The target, the double-stranded RNA-binding domain of ribonuclease 3 from Colwellia psychrerythraea: DPKTRLQEFLQGRKIPLPTYEVIDTTGQSHNQEFTVRCQTSVISEVVIAKGTSRRKAEQEAAQQILALIEK

The starting design, a 92-residue minibinder: GLPPNAVVVRVRRSTFMGLIRRIEKALDEEPDDFIFDIEDKLWQAAYTGEDPNIVYLRLSKEDFSEEELRELLELARDFPEIARALEKILNQ

Predicted complex (target, then binder):
Amino acid sequence: DPKTRLQEFLQGRKIPLPTYEVIDTTGQSHNQEFTVRCQTSVISEVVIAKGTSRRKAEQEAAQQILALIEK
Amino acid sequence: GLPPNAVVVRVRRSTFMGLIRRIEKALDEEPDDFIFDIEDKLWQAAYTGEDPNIVYLRLSKEDFSEEELRELLELARDFPEIARALEKILNQ
């Protein structure tokens, strides 16, 4: 779980955990798409990610942040 | 005595992560935004101090609804330190 990996990484370094916010939801019933904004002090940019659930969108955001940190 | 608005639970980091993984396994089996919000609140309640192997959980009715605390207790049944703290809060 990339969100858990990110939270564990930040917590272990005493860095504040990211904030996640649903900024858009489109579609209905079985075709919903969530857009999440994620902010964290480890990067200057705000990360935007999408998924078929809030959890999947936040997982995608965390994966993008981990990729930036691990470079 | 001094009744706290919160209970602080001191656990090993491996115990805290064990509870997190238990919650993730439940979410992998069935999506549940209520349980997902509990997990987020659990991360917000967790702090580390000087020893990186110790996690402090600040649990309170101010941060968690009674329904969230009861569900967290079910999720934490195999984590006796956390379960006992949740029972204390729920019995206040």

The site comprised the target's helical residues K3, T4, Q7, E8, Q11, G12, R54, R55 and E58, along with D1, K14 and L17 in loops. The binder met it mainly with two helices, the first presenting R13, M17, E24, L27 and D28, the second D33, F36, D37, D40 and W43. Every structure and binding effect described here was computed, not measured. Each trial changed the template, meaning the best design so far, and was compared with it.

Trial 1, D28E+D33E+W43E+A46S, ranked far lower, and no reliable bound structure emerged. The binder's D28 and D33 had formed salt bridges with target R55 and R54, and loop residue A46 had grazed target Q11. W43 had rested against target Q7, E8, Q11 and L17. Replacing that broad ring with an acid near E8 was a plausible cause, though the four changes could not be separated.

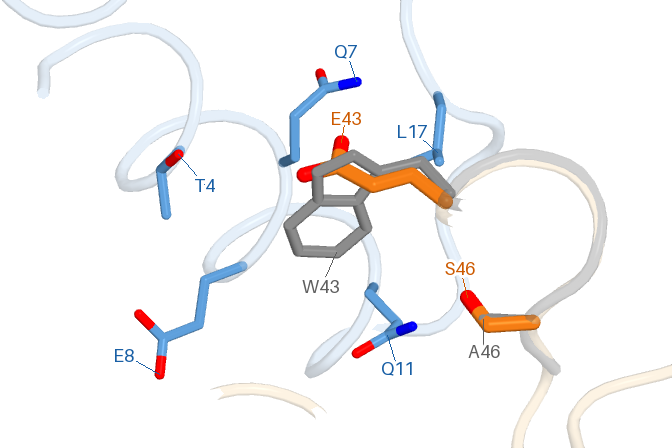
W43E and A46S laid onto the earlier design's pose near target T4, Q7, E8, Q11 and L17, with old side chains gray, new ones orange and target residues blue. These views use one predicted model apiece and draw its polar contacts as dashes; a bond that most other predictions lack is treated as absent in the text.

In trial 2, L27F+F36W+Q44E+V55Y was predicted to be strongly deleterious, again without a dependable pose. Binder L27 had lain against target R55, and F36 against R54, R55 and E58, so enlarging both may have crowded that patch. Binder Q44 and V55 had only brushed target L17 and Q11, respectively.

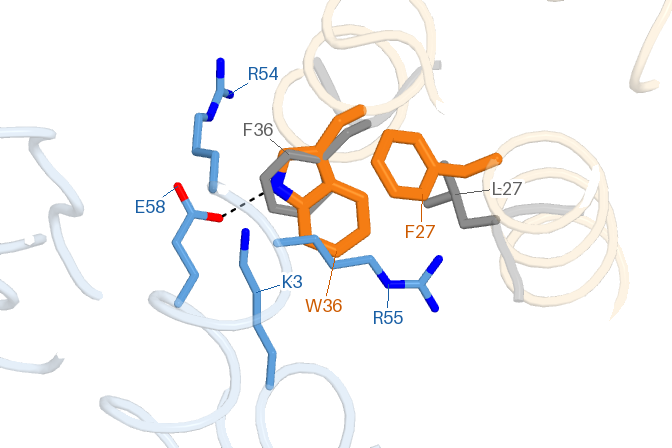
F36W and L27F beside target K3, R54, R55 and E58.

With E24R alone, in trial 3, predicted affinity was far lower. Binder E24 had touched target D1 and T4 and hydrogen-bonded to T4. Reversing the charge beside the acidic D1 might have seemed attractive, yet the variant could not be placed with confidence. Arginine probably could not reproduce the fit to T4, and it brought positive charge toward target R55.

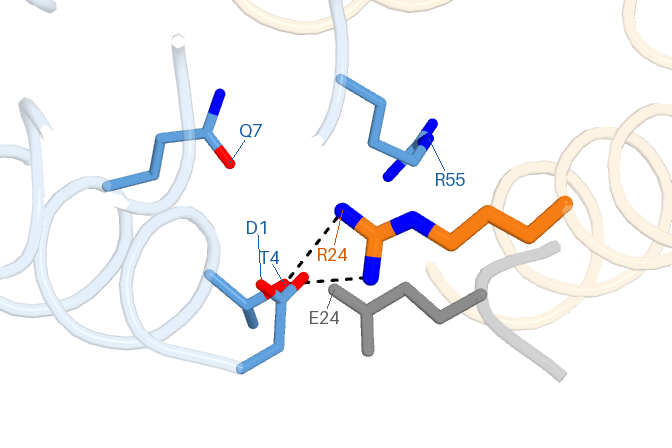
E24R near target D1, T4, Q7 and R55.

Trial 4, L27G, was predicted to bind much worse. Glycine gave up the leucine's contact with target R55. Binder D28 also lost its salt bridge to R55, and F36 came away from target R54 and E58, losses that a new bridge from binder E39 to R55 did not offset. The leucine likely steadied this region, and glycine may also have loosened the first helix.

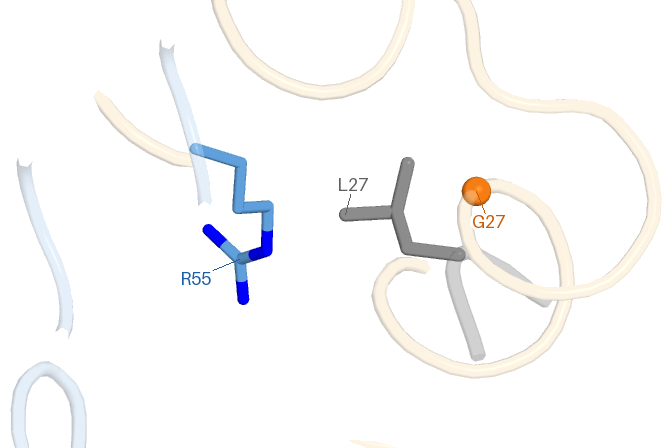
L27G beside target R55.

E24D+N53D, in trial 5, ranked higher and became the template. The shorter acid kept its hydrogen bond to target T4 and its contact with D1, but stopped packing against T4. Binder I20 and W43 now reached T4, suggesting a closer fit, although binder D28 moved near the like-charged D1. Position 53, in a binder loop, made no lasting target contact either way. E24D was thus the likelier contributor, but it was not tested alone.

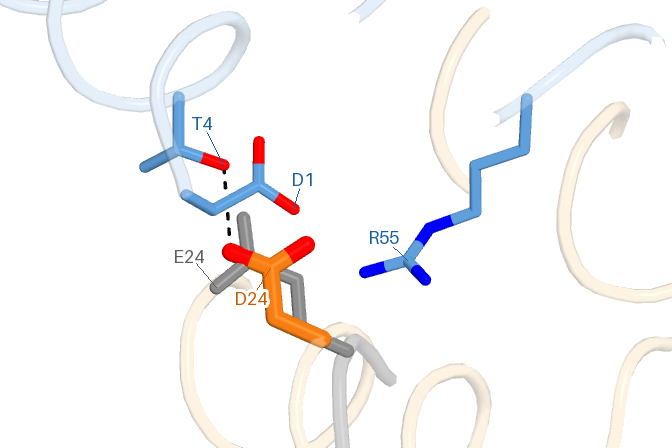
E24D with target D1, T4 and R55.

Trial 6 tried I20T+F36D, which was far inferior by the score. The smaller, polar T20 scarcely reached target T4, and binder W43 lost that contact too, while binder T48 settled against target Q11. F36 had covered target K3, R54, R55 and E58, whereas D36 paired with R54 and sat close to the negative E58. The new salt bridge apparently could not repay the lost nonpolar surface.

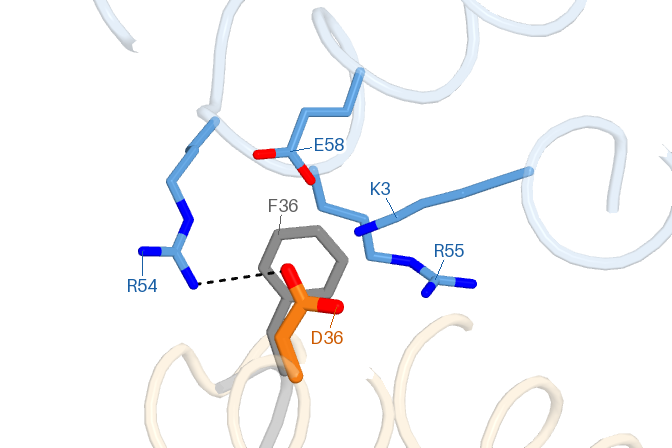
F36D among target K3, R54, R55 and E58.

Trial 7, I20K+D24E+P31Y+F36D, also ranked far lower, and its binding mode was uncertain. It put charges in place of the nonpolar side chains that had met target T4 and the R54 patch, and restored the longer acid at binder position 24. Loop residue P31 had made no regular target contact. No single change could be blamed.

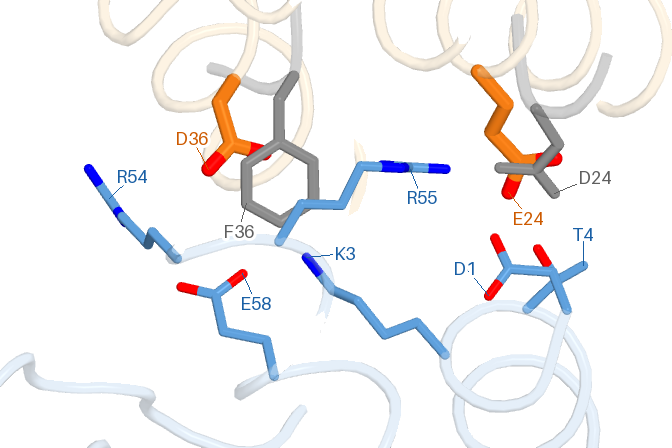
F36D and D24E near target D1, K3, T4, R54, R55 and E58.

D28S, in trial 8, was predicted to be neutral, so the template stayed. Serine gave up the salt bridge to target R55 but also removed a negative charge near target D1. Either these effects cancelled or the bridge was worth little, as is common for ion pairs exposed to water.

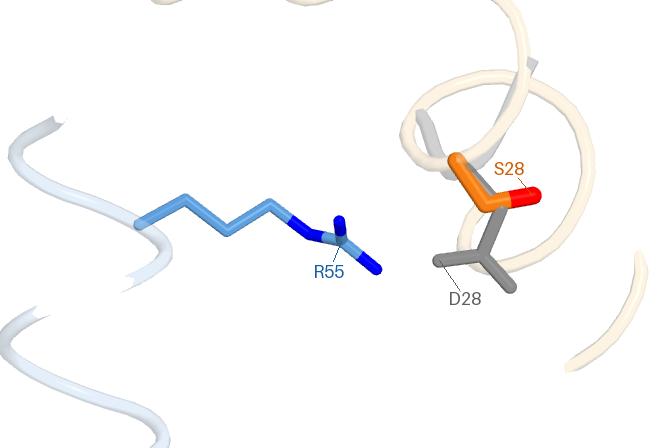
D28S next to target R55.

Predicted affinity was higher with F36Y in trial 9, and this change was carried forward. The ring still lay against target R54, R55 and E58, and the added hydroxyl allowed hydrogen bonds to target K3 and E58. Tyrosine probably suited this patch because long charged side chains offer both greasy stems for a ring and polar tips for a hydroxyl.

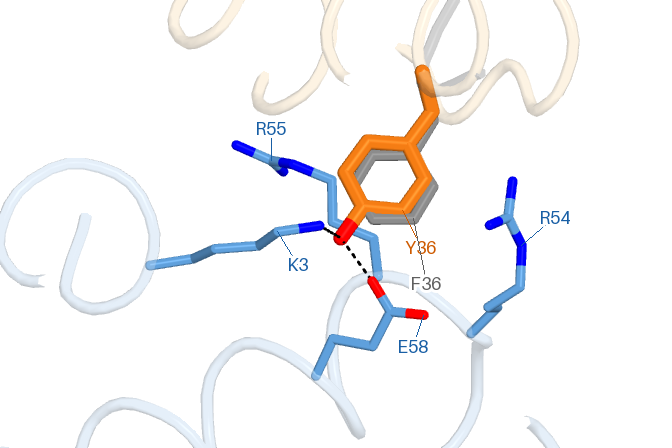
F36Y among target K3, R54, R55 and E58.

Trial 10, R13E+D24Y+D33N+V55Q, was predicted to bind far worse and yielded no trustworthy complex. Binder R13 had hydrogen-bonded to target Q11 and the backbone of E8, and glutamate cannot donate hydrogen bonds as arginine does. Tyrosine also added bulk where D24 had fitted against target D1, T4 and R55. Binder D33 and V55 had made only marginal contacts, so the first two changes were the stronger suspects.

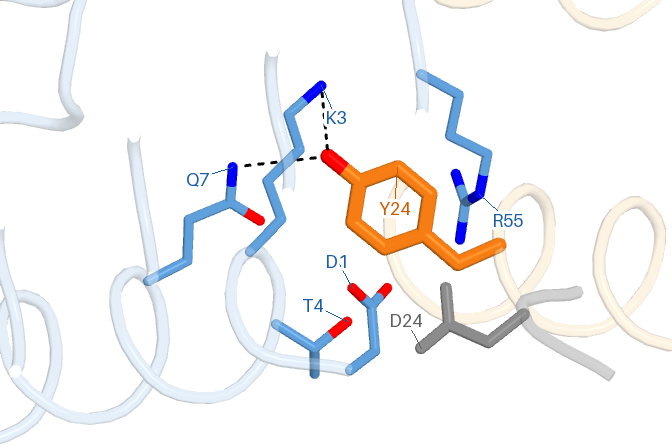
D24Y near target D1, K3, T4, Q7 and R55.

In trial 11, V8I+D32S+E39Q+T48V was superior by the score and became the new template. In the binder loop after the second helix, T48 had been resting on target K14, whereas V48 lay against Q11. Binder positions 8 and 32 had no stable target contact, Q39 lost the glutamate's faint touch on target T4, and binder D28 no longer sat close to target D1. Nonpolar contact with Q11 or the removal of two acids may have helped, but the contacts did not single out a cause.

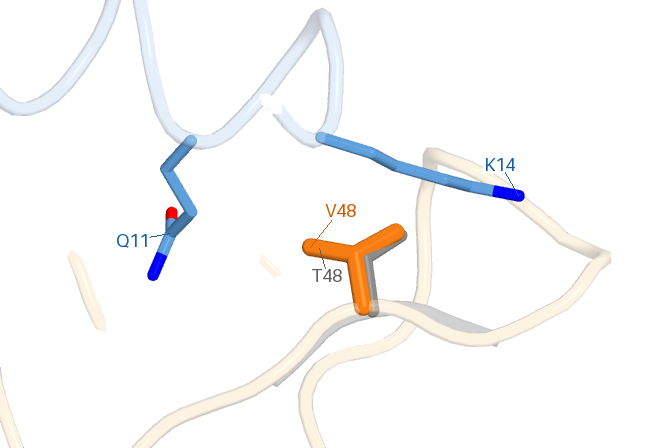
T48V beside target Q11 and K14.

Y36D, in trial 12, ranked lower. Aspartate kept only the contact with target R55, giving up the hydrogen bonds to K3 and E58 and the rest of the ring's packing. Binder D40 also lost a salt bridge to target R54, and D28 returned toward target D1. Made alone, this change supported the idea that the patch favored a ring over a small acid, despite its positive residues.

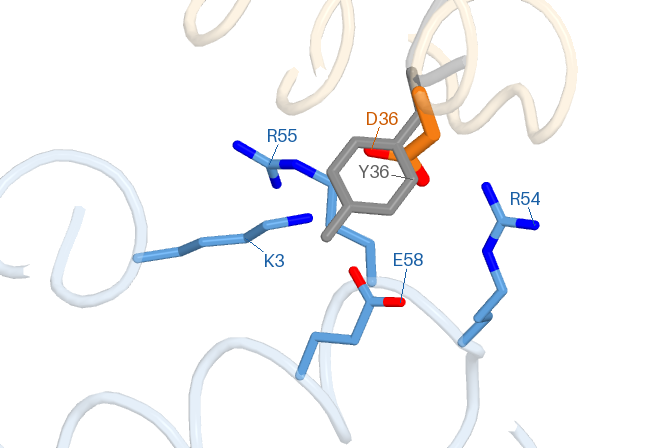
Y36D with target K3, R54, R55 and E58.

Trial 13, N5G+S14E+Y36D+Q44R, was likewise predicted to be deleterious. This time D36 did pair with target R54, but it lay near E58, and binder D40 again lost its own bridge to R54. Binder positions 5 and 14 stayed off the interface, and R44 only skimmed target L17, as Q44 had. Losing the tyrosine was probably explanation enough.

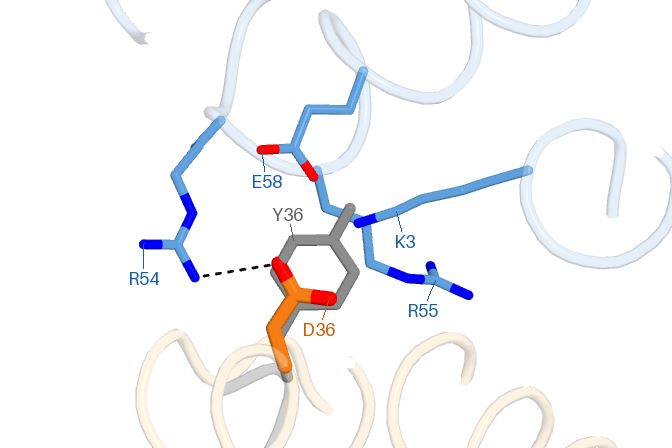
Y36D and the surrounding target K3, R54, R55 and E58.

For M17F+D37T, in trial 14, predicted affinity was much lower. On the binder's first helix, F17 leaned on target E8 just as methionine had. On the second, T37 hardly reached target R54, with which D37 had formed a salt bridge. That loss was the visible difference, though a poor fit of the rigid phenyl ring could not be excluded.

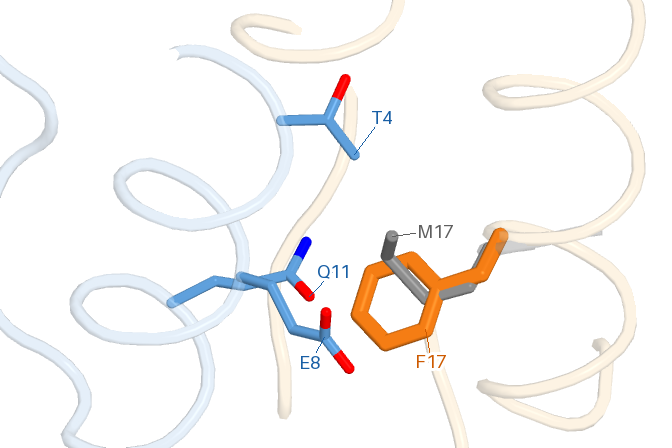
M17F near target T4, E8 and Q11.

Trial 15, V48D, was inferior by the score. Where valine had packed against target Q11, aspartate only grazed Q11 and K14, forming no salt bridge with the lysine. Binder R13 also lost its hydrogen bond to the backbone of target E8, and D28 drew near target D1. An uncharged side chain seemed to seat this end of the interface better.

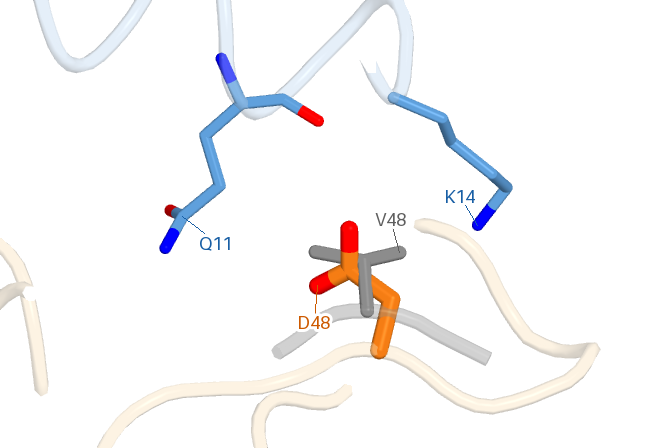
V48D beside target Q11 and K14.

W43H, in trial 16, was predicted to bind much worse. Tryptophan had spanned target T4, Q7, E8, Q11 and L17, while histidine reached only Q7, albeit with a hydrogen bond. The breadth of the indole ring was probably what mattered, and a smaller, more polar ring could not replace it.

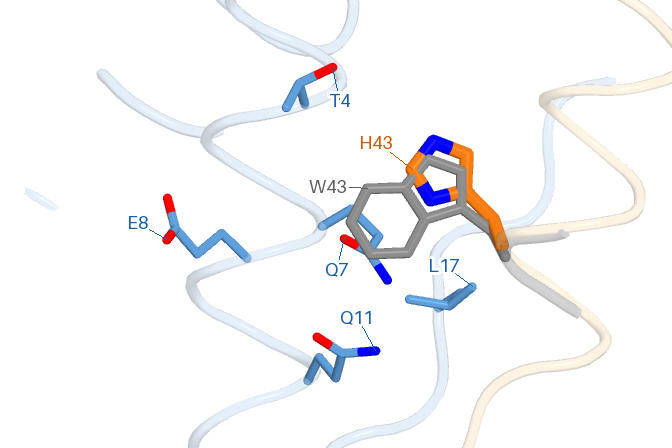
W43H with target T4, Q7, E8, Q11 and L17.

Trial 17, D28E+E50S, ranked about level with the template and was not adopted. E28 retained only a slight contact with target R55 in place of the salt bridge, and binder loop position 50 brushed target K14 both before and after. As with D28S, the bridge appeared dispensable.

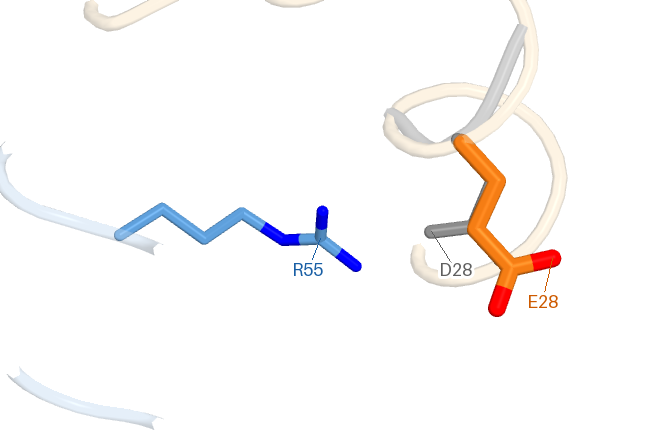
D28E next to target R55.

The best design overall was that of trial 11, carrying V8I+E24D+D32S+F36Y+E39Q+T48V+N53D. It ranked far higher than the starting design, and its interface was modelled with confidence.

Its sequence: GLPPNAVIVRVRRSTFMGLIRRIDKALDEEPSDFIYDIQDKLWQAAYVGEDPDIVYLRLSKEDFSEEELRELLELARDFPEIARALEKILNQ

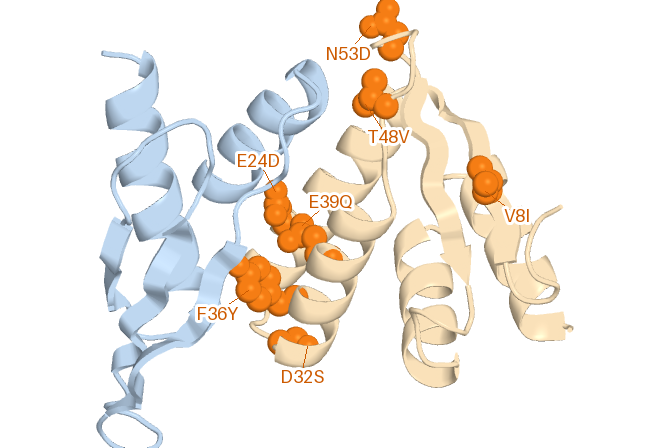
The whole final complex, with the target pale blue, the binder pale orange and side chains that differ from the start as orange spheres.

Against this target, the predictions favored two aromatic anchors on the binder's second helix: a tryptophan at 43, spread across target T4, Q7, E8, Q11 and L17, and a tyrosine at 36, lying on target R54 and R55 while hydrogen-bonding to K3 and E58. Around them, they favored a leucine at 27 against target R55, a short acid at 24 bonded to target T4, and an uncharged residue such as valine at 48 against target Q11.

The best design also kept binder I20 on target T4, M17 and R21 on E8, R13 on E8 and Q11, D37 and D40 on R54, D40 on K3, and the G49 backbone on K14, though none was tested alone. Binder position 28 tolerated the loss of its salt bridge. The predictions argued against shrinking the side chains at 27 or 43, placing arginine at 24, or trading the packing at 36 or 48 for an acid merely because a positive target residue lay nearby.